Target, an N-acetyltransferase domain-containing protein from Vibrio: MQIRPITVNDIDHFISLWNRVYEEGEYLRSPAPDKAMLSEVITRVEKESIPQFVAFDGKRLVGSIEIFPAEMCGYEGGEFARTGILGIHIDRHYRNQGLGKKLLTTAIQSGWQYGYDTIALNVYKTNHPAIALYEKFGFEHCGELGEVLLTNGKYLMSQKMVLKHP

Starting minibinder: MTAREAAAEALRRDAAGLGLDKDDPIVQKLALAAVRQYERRRGPFDVDDPEVRATVVARLAGFVYAILRMIVPPLPD

Predicted complex (target, then binder):
């Protein structure tokens, strides 16, 4: 298992992981966006050394994590100036094997080095294993973000968790 | 037509090159937001400068990426 920074050459593998998670019908509501759009995002990530990492098992991309500056995500205001927004996806066959912990460890350390003083994420309130893992990293609950309608018709309440730089 | 409106129109055409629907109201809102963010940080937006356009297109792509990723919470290990 190799974890390293994403490069633009990983785009086809990254699209494949995105679409595999999308096809589960539980996590993503859209297939991967156009390769040209992802190239714009990843090119900026590389140029600015923004934290984004991929996990490979041989030739297969099986996990990804990013911590993007909040302003890159459309957040405004000085309170977000040093805030990173975390997203993580893992191939369903590679879950519950410690990969999430490895990706979080790598990305959070990189986020502090990048200059964030706060890392924020969203998680469903019913995702107790995820919440337990985030709490082990020191994430704390920071309010609710509202209901999310899944493709199976279920509404789930999404909440925000935050981690402050020690 | 204002300069900001002209800039947003040009960015909507650039969005089609990224595979986005230029007529989608969300793309329209995000193009305006990307222009406003650029102007706050760098000064007036010159729609005819290729480097300026490339910078703002990258911001638009980032906004769209975040919306698509942040709607669904990540799964843990």
């Amino acid at each position: 298992m190799q974890i390293r920074p994403i490069t633009v050459n990983d785009i086809d593998h990254f699209i494949s992981l995105w679409n595999r998670v999308y096809e589960e019908g539980e996590y993503l509501r859209s297939p991967a966006p156009d390769k040209a759009m992802l190239s714009e995002v990843i090119t900026r990530v590389e140029k600015e050394s923004i934290p984004q990492f991929v996990a490979f098992d041989g030739k297969r991309l099986v996990g990804s994590i990013e911590i993007f500056p909040a302003e890159m995500c459309g957040y405004e205001g000085g309170e977000f100036a040093r805030t990173g927004i975390l997203g993580i996806h893992i191939d369903r066959h590679y879950r519950n094997q410690g990969l999430g912990k490895k990706l979080l460890t790598t990305a959070i350390q990189s986020g502090w080095q990048y200059g964030y003083d706060t890392i924020a994420l969203n998680v469903y309130k019913t995702n107790h294993p995820a919440i337990a893992l985030y709490e082990k990293f020191g994430f704390e609950h920071c309010g609710e973000l509202g209901e999310v309608l899944l493709t199976n018709g279920k509404y789930l309440m999404s909440q925000k968790m935050v981690l402050k730089h020690p | 037509m204002t300069a900001r409106e002209a800039a947003a129109e040009a960015l909507r055409r650039d969005a089609a090159g990224l595979g986005l629907d230029k007529d989608d109201p969300i793309v329209q809102k995000l193009a305006l937001a990307a222009v406003r963010q650029y102007e706050r940080r760098r000064g007036p937006f010159d729609v005819d400068d290729p480097e300026v356009r490339a910078t703002v297109v990258a911001r638009l792509a980032g906004f769209v990426y975040a919306i698509l990723r942040m709607i669904v919470p990540p799964l843990p290990d």

All structures and binding effects described here are computed, not measured.

## Mutant 1: I67Y

Swap in I67Y and the design is predicted to become a stronger binder. Ile67, on the binder's third helix, has no stable contact with the target. Tyrosine lies against the target's loop residue Arg29 and gains a backbone-mediated hydrogen bond with it, which probably accounts for the improvement. This mutant becomes the working design.

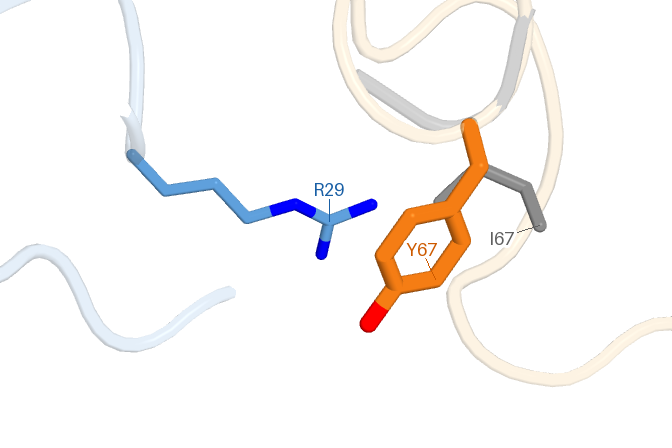
I67Y beside target Arg29, with the old side chain gray, the new one orange and the target's residues blue. Here and below, any dashes link polar atoms that lie close in one sampled model; a bond that most other predictions lack is treated as absent in the text.

## Mutant 2: Y65F + M70I

Y65F + M70I is a large predicted loss for binding. On helix 3, Phe65 stays in the target pocket of Phe14, Trp18, Leu38, Val41 and Phe68, but lacks the hydroxyl that hydrogen-bonds to target Gln52 and Glu66. Ile70 loses methionine's contact with target Leu28 and gains a backbone hydrogen bond with target Asn122. The missing hydroxyl is a plausible cause, though it is not tested alone.

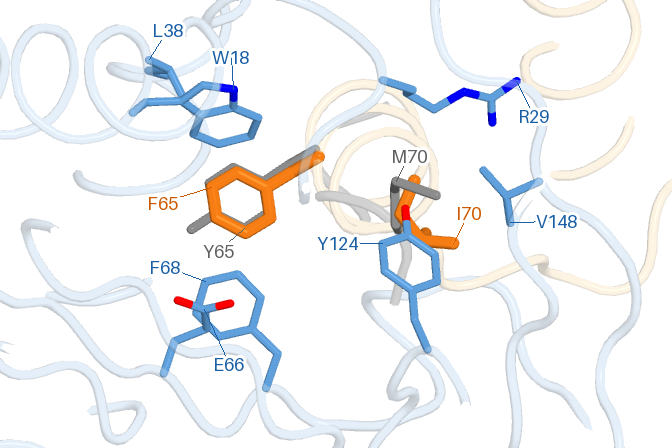
Y65F + M70I with target Trp18, Arg29, Leu38, Glu66, Phe68, Tyr124 and Val148.

## Mutant 3: V72I

The computed verdict on V72I is essentially unchanged binding. Val72, in the loop after binder helix 3, rests on target Tyr75, whereas isoleucine only grazes Tyr75 and Asn122. The extra carbon appears to add nothing useful, and valine stays.

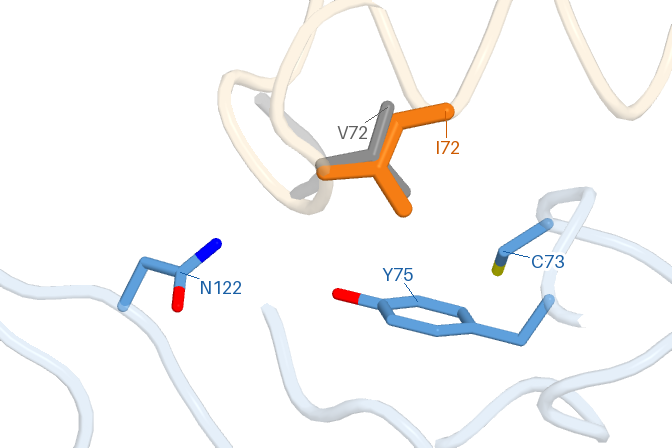
V72I near target Cys73, Tyr75 and Asn122.

## Mutant 4: L18Q + R40Q

Judged against the working design, L18Q + R40Q confers sharply diminished predicted binding. On binder helix 1, glutamine trades Leu18's hydrophobic contact with target Met37 for glancing ones. On helix 2, neutral Gln40 cannot keep arginine's salt bridge to target Glu76. The binder shifts and its Arg36 pairs with Glu76 instead, apparently without making up the loss. Either change could be responsible.

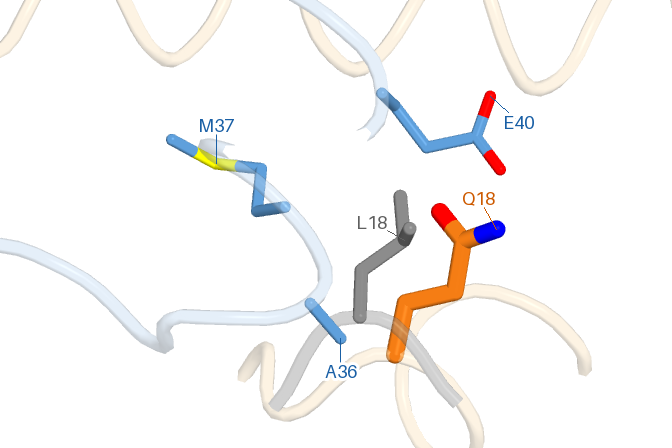
L18Q near target Ala36, Met37 and Glu40.

## Mutant 5: G19K

Swap in G19K and the modelled binder ends up weaker. Gly19, in the loop after binder helix 1, only skims target Asp34. Lysine lies against that aspartate but forms no salt bridge. The added contact does not explain the loss; the loop may need glycine's backbone freedom.

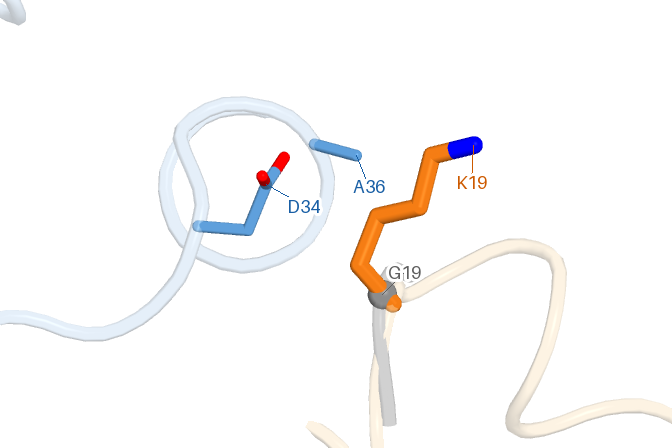
G19K near target Asp34 and Ala36.

## Mutant 6: A58Y

A58Y is a predicted loss for binding. Ala58, on binder helix 3, sits against target Glu40, and tyrosine extends that contact to target Arg44. A bulky ring may suit this charged stretch of target helix poorly, despite covering more of it.

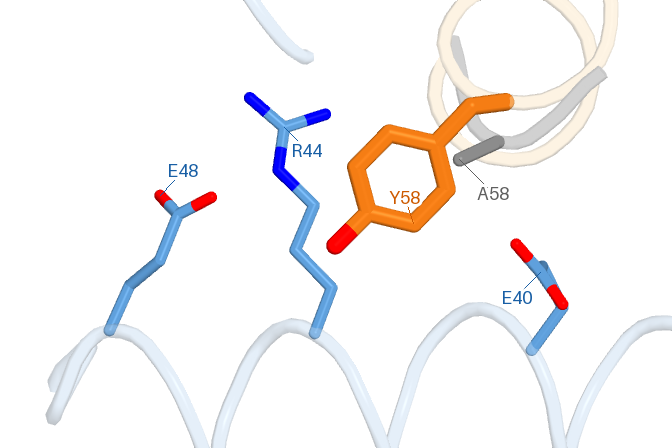
A58Y with target Glu40, Arg44 and Glu48.

## Mutant 7: L18P + M70Q

The computed verdict on L18P + M70Q is reduced binding. Pro18 touches target Asp34 in place of Met37, and proline may also disturb binder helix 1. Gln70 gains hydrogen bonds with target Tyr124 and Asn122 but gives up methionine's hydrophobic contacts with target Leu28 and Val148. Binder Arg69 also loses its hydrogen bond to target Ser64. The effects of the two changes cannot be separated.

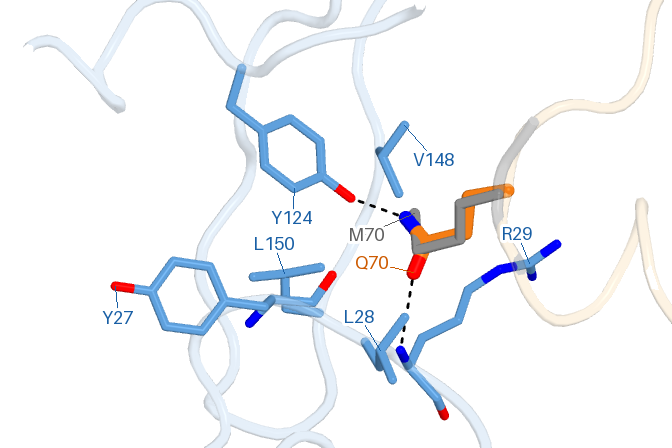
M70Q among target Tyr27, Leu28, Arg29, Tyr124, Val148 and Leu150.

## Mutant 8: F63T

Judged against the working design, F63T confers greatly diminished binding in the model. Phe63, on binder helix 3, covers target Met72, Cys73 and Gly74. The smaller threonine rests only on Cys73, with a backbone-to-backbone hydrogen bond to Met72, and binder Gln37 loses its hydrogen bond to the backbone of target Glu71. This patch seems to need the ring's broad nonpolar face.

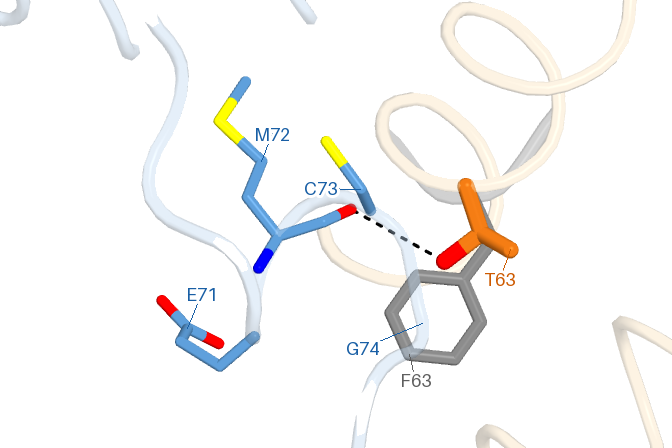
F63T against target Glu71, Met72, Cys73 and Gly74.

## Mutant 9: G62A + I71G

Swap in G62A + I71G and the binder is expected to bind more strongly. Ala62 turns glycine's marginal contact with target Met72 into a firm one, and alanine generally stabilizes a helix. Just past helix 3, Gly71 gives up isoleucine's contact with target Ile85 but keeps the backbone hydrogen bond with target Asn122.

Elsewhere, binder Arg41 gains a salt bridge to target Glu71 and binder Tyr67 a hydrogen bond to target Arg29, while binder Met70 leaves target Arg29 and Val148. Neither change can be credited alone, and both enter the working design.

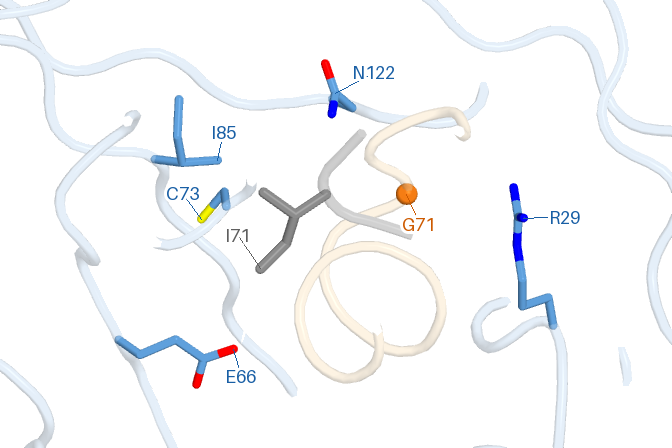
I71G near target Arg29, Glu66, Cys73, Ile85 and Asn122.

## Mutant 10: Y65M

Y65M is a predicted loss for binding. Methionine reaches the same hydrophobic target residues as binder Tyr65 but loses the hydrogen bonds to target Gln52 and Glu66. Phenylalanine lacks them too in mutant 2, which suggests that this pocket wants a polar tip as well as nonpolar bulk.

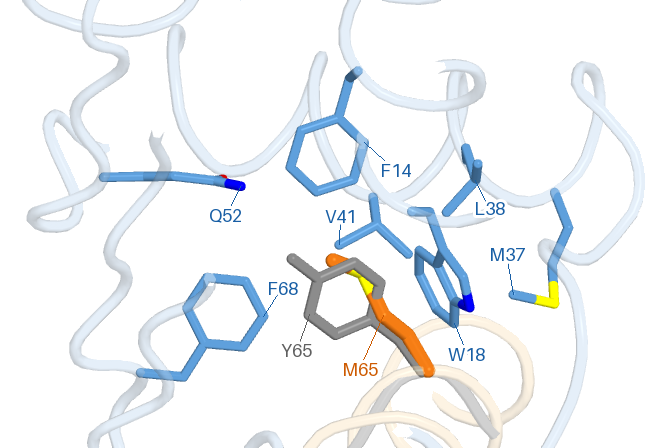
Y65M among target Phe14, Trp18, Met37, Leu38, Val41, Gln52 and Phe68.

## Mutant 11: L68Y

The computed verdict on L68Y is little change in binding. Leu68, on binder helix 3, touches target Trp18 and Pro33. Tyrosine keeps Trp18 and exchanges Pro33 for Ser30, apparently an even trade. Leucine is retained.

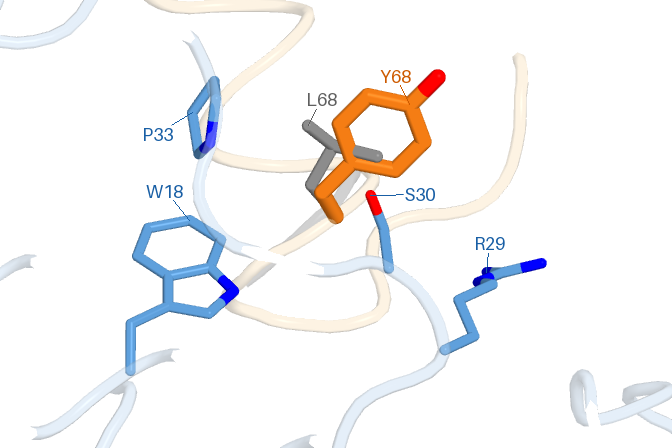
L68Y with target Trp18, Arg29, Ser30 and Pro33.

## Mutant 12: L18F + R69T

Judged against the working design, L18F + R69T confers much weaker predicted binding. Phe18 preserves leucine's contact with target Met37. Arg69, on binder helix 3, runs past target Phe14 and Trp18 to form a salt bridge with Glu66 and hydrogen bonds with Ser64 and His89. Short, uncharged threonine keeps only the Trp18 contact, and binder Gly71 loses its bond with target Asn122. R69T is the likelier cause, although it is not isolated.

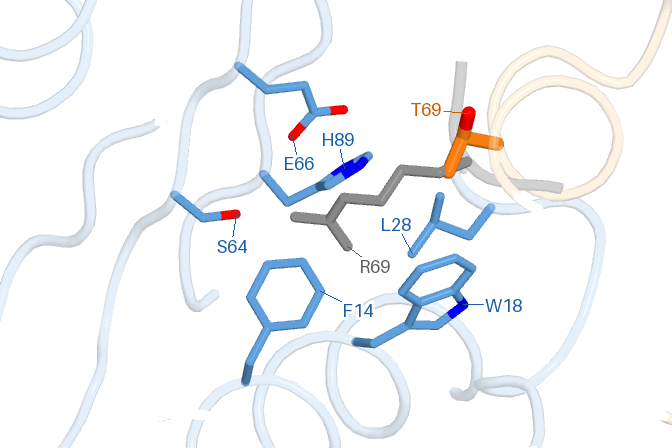
R69T with target Phe14, Trp18, Leu28, Ser64, Glu66 and His89.

## Mutant 13: L18I + L20N

Swap in L18I + L20N and the binder is predicted to weaken. Ile18 still meets target Met37, while Asn20, in the adjoining binder loop, loses leucine's faint contact with it. Farther away, binder Met70 leaves target Phe68, and the loop after helix 3 gains some contacts and loses another. These differences offer no clear explanation.

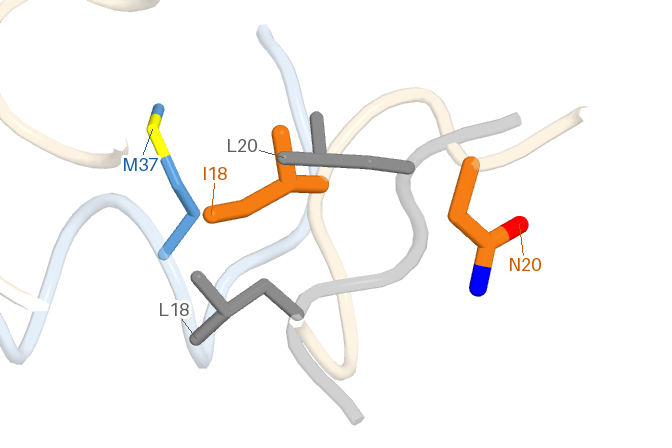
L18I + L20N near target Met37, with the old binder laid onto the new pose.

## Mutant 14: A58R

A58R is roughly binding-neutral in the model. Like alanine, arginine touches target Glu40, and no salt bridge forms despite the opposite charges. Since arginine is tolerated, size alone is unlikely to explain the loss with tyrosine; a flexible, polar chain may sit more easily here. The working design keeps Ala58.

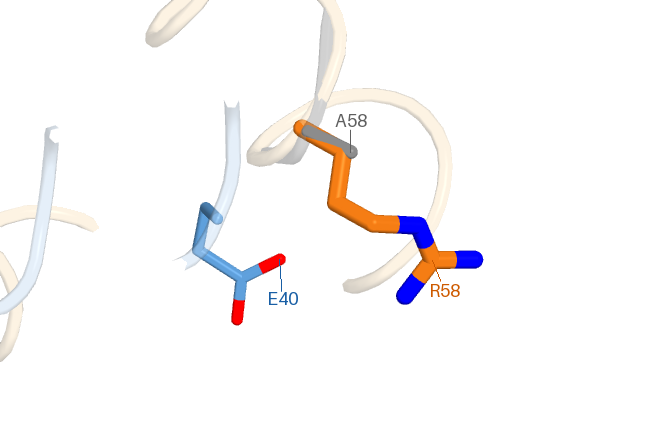
A58R beside target Glu40.

## Mutant 15: L20V + A58L

The computed verdict on L20V + A58L is reduced binding. Val20 loses leucine's light touch on target Met37, and Leu58 simply keeps the contact with target Glu40. Binder Arg59 loses its salt bridge to target Glu71, and binder Ala61 leaves Glu40. A large nonpolar group at position 58 may be unfavorable, as with tyrosine, but L20V could also contribute.

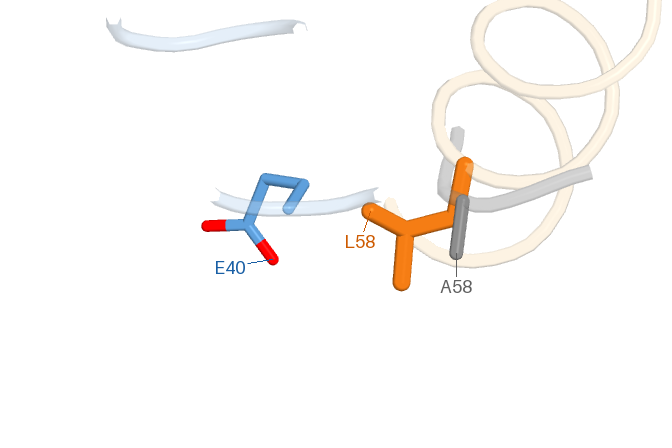
A58L beside target Glu40.

## Mutant 16: F63M + G71W

Judged against the working design, F63M + G71W confers diminished predicted binding. Met63 keeps only target Gly74 from phenylalanine's patch. Trp71 adds contacts with target Arg29 and Val148 and retains the backbone bond with Asn122, while binder Arg59 loses its salt bridge to target Glu71. Reduced coverage at position 63 fits the F63T result, but the tryptophan's own effect is unknown.

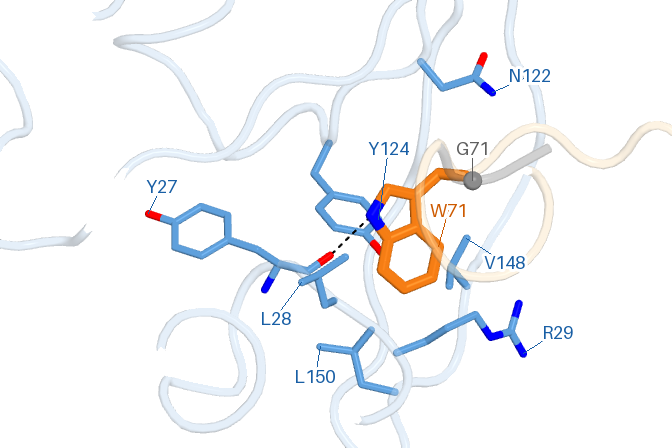
G71W among target Tyr27, Leu28, Arg29, Asn122, Tyr124, Val148 and Leu150.

## Mutant 17: R40G + F63W

Swap in R40G + F63W and the modelled binder ends up weaker. Gly40 forfeits the salt bridge to target Glu76 and may loosen binder helix 2, whose Gln37 and Arg41 both let go of target Glu71. Trp63 covers target Cys73 and Gly74 but misses Met72. New binder contacts with target Met37 apparently do not compensate, and either change could be at fault.

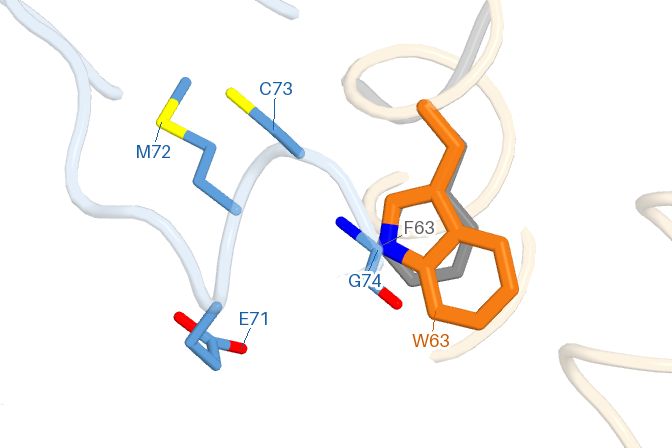
F63W against target Glu71, Met72, Cys73 and Gly74.

## Mutant 18: V57L + R69K

V57L + R69K is a predicted gain for binding. Position 57, on binder helix 3, has no lasting target contact with either residue, though leucine favors helices more than valine does. Lys69 reproduces arginine's interactions, including those with target Ser64, Glu66 and His89. In the binder's tail, Pro76 settles against target Gly74 and Tyr75 as Leu75 leaves Tyr75. The contacts do not clearly explain the gain or assign it to one change. Both are kept.

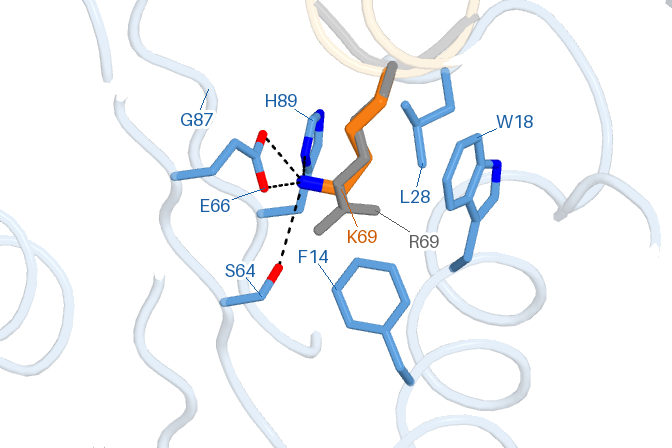
R69K with target Phe14, Trp18, Leu28, Ser64, Glu66, Gly87 and His89.

## Final design and target preferences

The best design overall is mutant 18, carrying V57L + G62A + I67Y + R69K + I71G. Its modelled interface is confident, and its predicted binding is far better than that of the starting design.

Final sequence: MTAREAAAEALRRDAAGLGLDKDDPIVQKLALAAVRQYERRRGPFDVDDPEVRATVLARLAAFVYAYLKMGVPPLPD

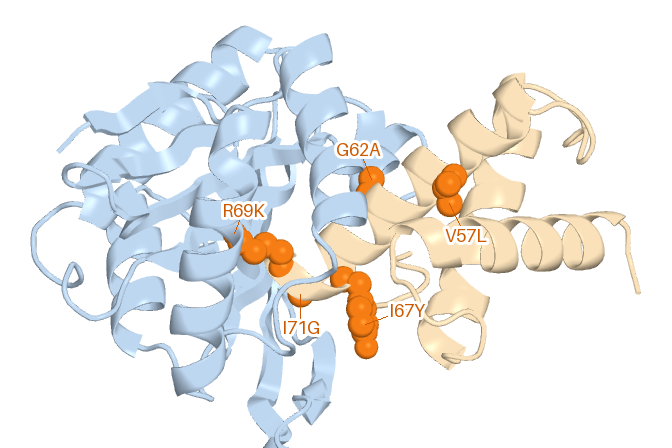
The final complex, with the target pale blue, the binder pale orange and side chains that differ from the start as orange spheres.

The predictions favor an interface carried by binder helix 3. Position 65 is best served by tyrosine, whose ring fills the pocket around target Phe14, Trp18 and Phe68 while its hydroxyl reaches Gln52 and Glu66. Position 69 appears to need a long, positive side chain, lysine or arginine, to engage target Glu66, Ser64 and His89. Phenylalanine at 63 covers target Met72 to Gly74, and tyrosine at 67 engages target Arg29. Position 68 accepts leucine or tyrosine against target Trp18.

Evidence from paired changes is less direct. It favors small residues at binder positions 62 and 71, leucine at 57, methionine at 70, leucines at 18 and 20 near target Met37, and arginine at 40 opposite target Glu76. In the final model, binder Arg41 and Arg59 also form salt bridges to target Glu71.

The predictions argue against removing the hydroxyl at binder position 65, shortening and neutralizing 69, shrinking 63, replacing Gly19 with lysine, or placing nonpolar bulk at 58. Added contact alone does not reliably improve computed binding to this target.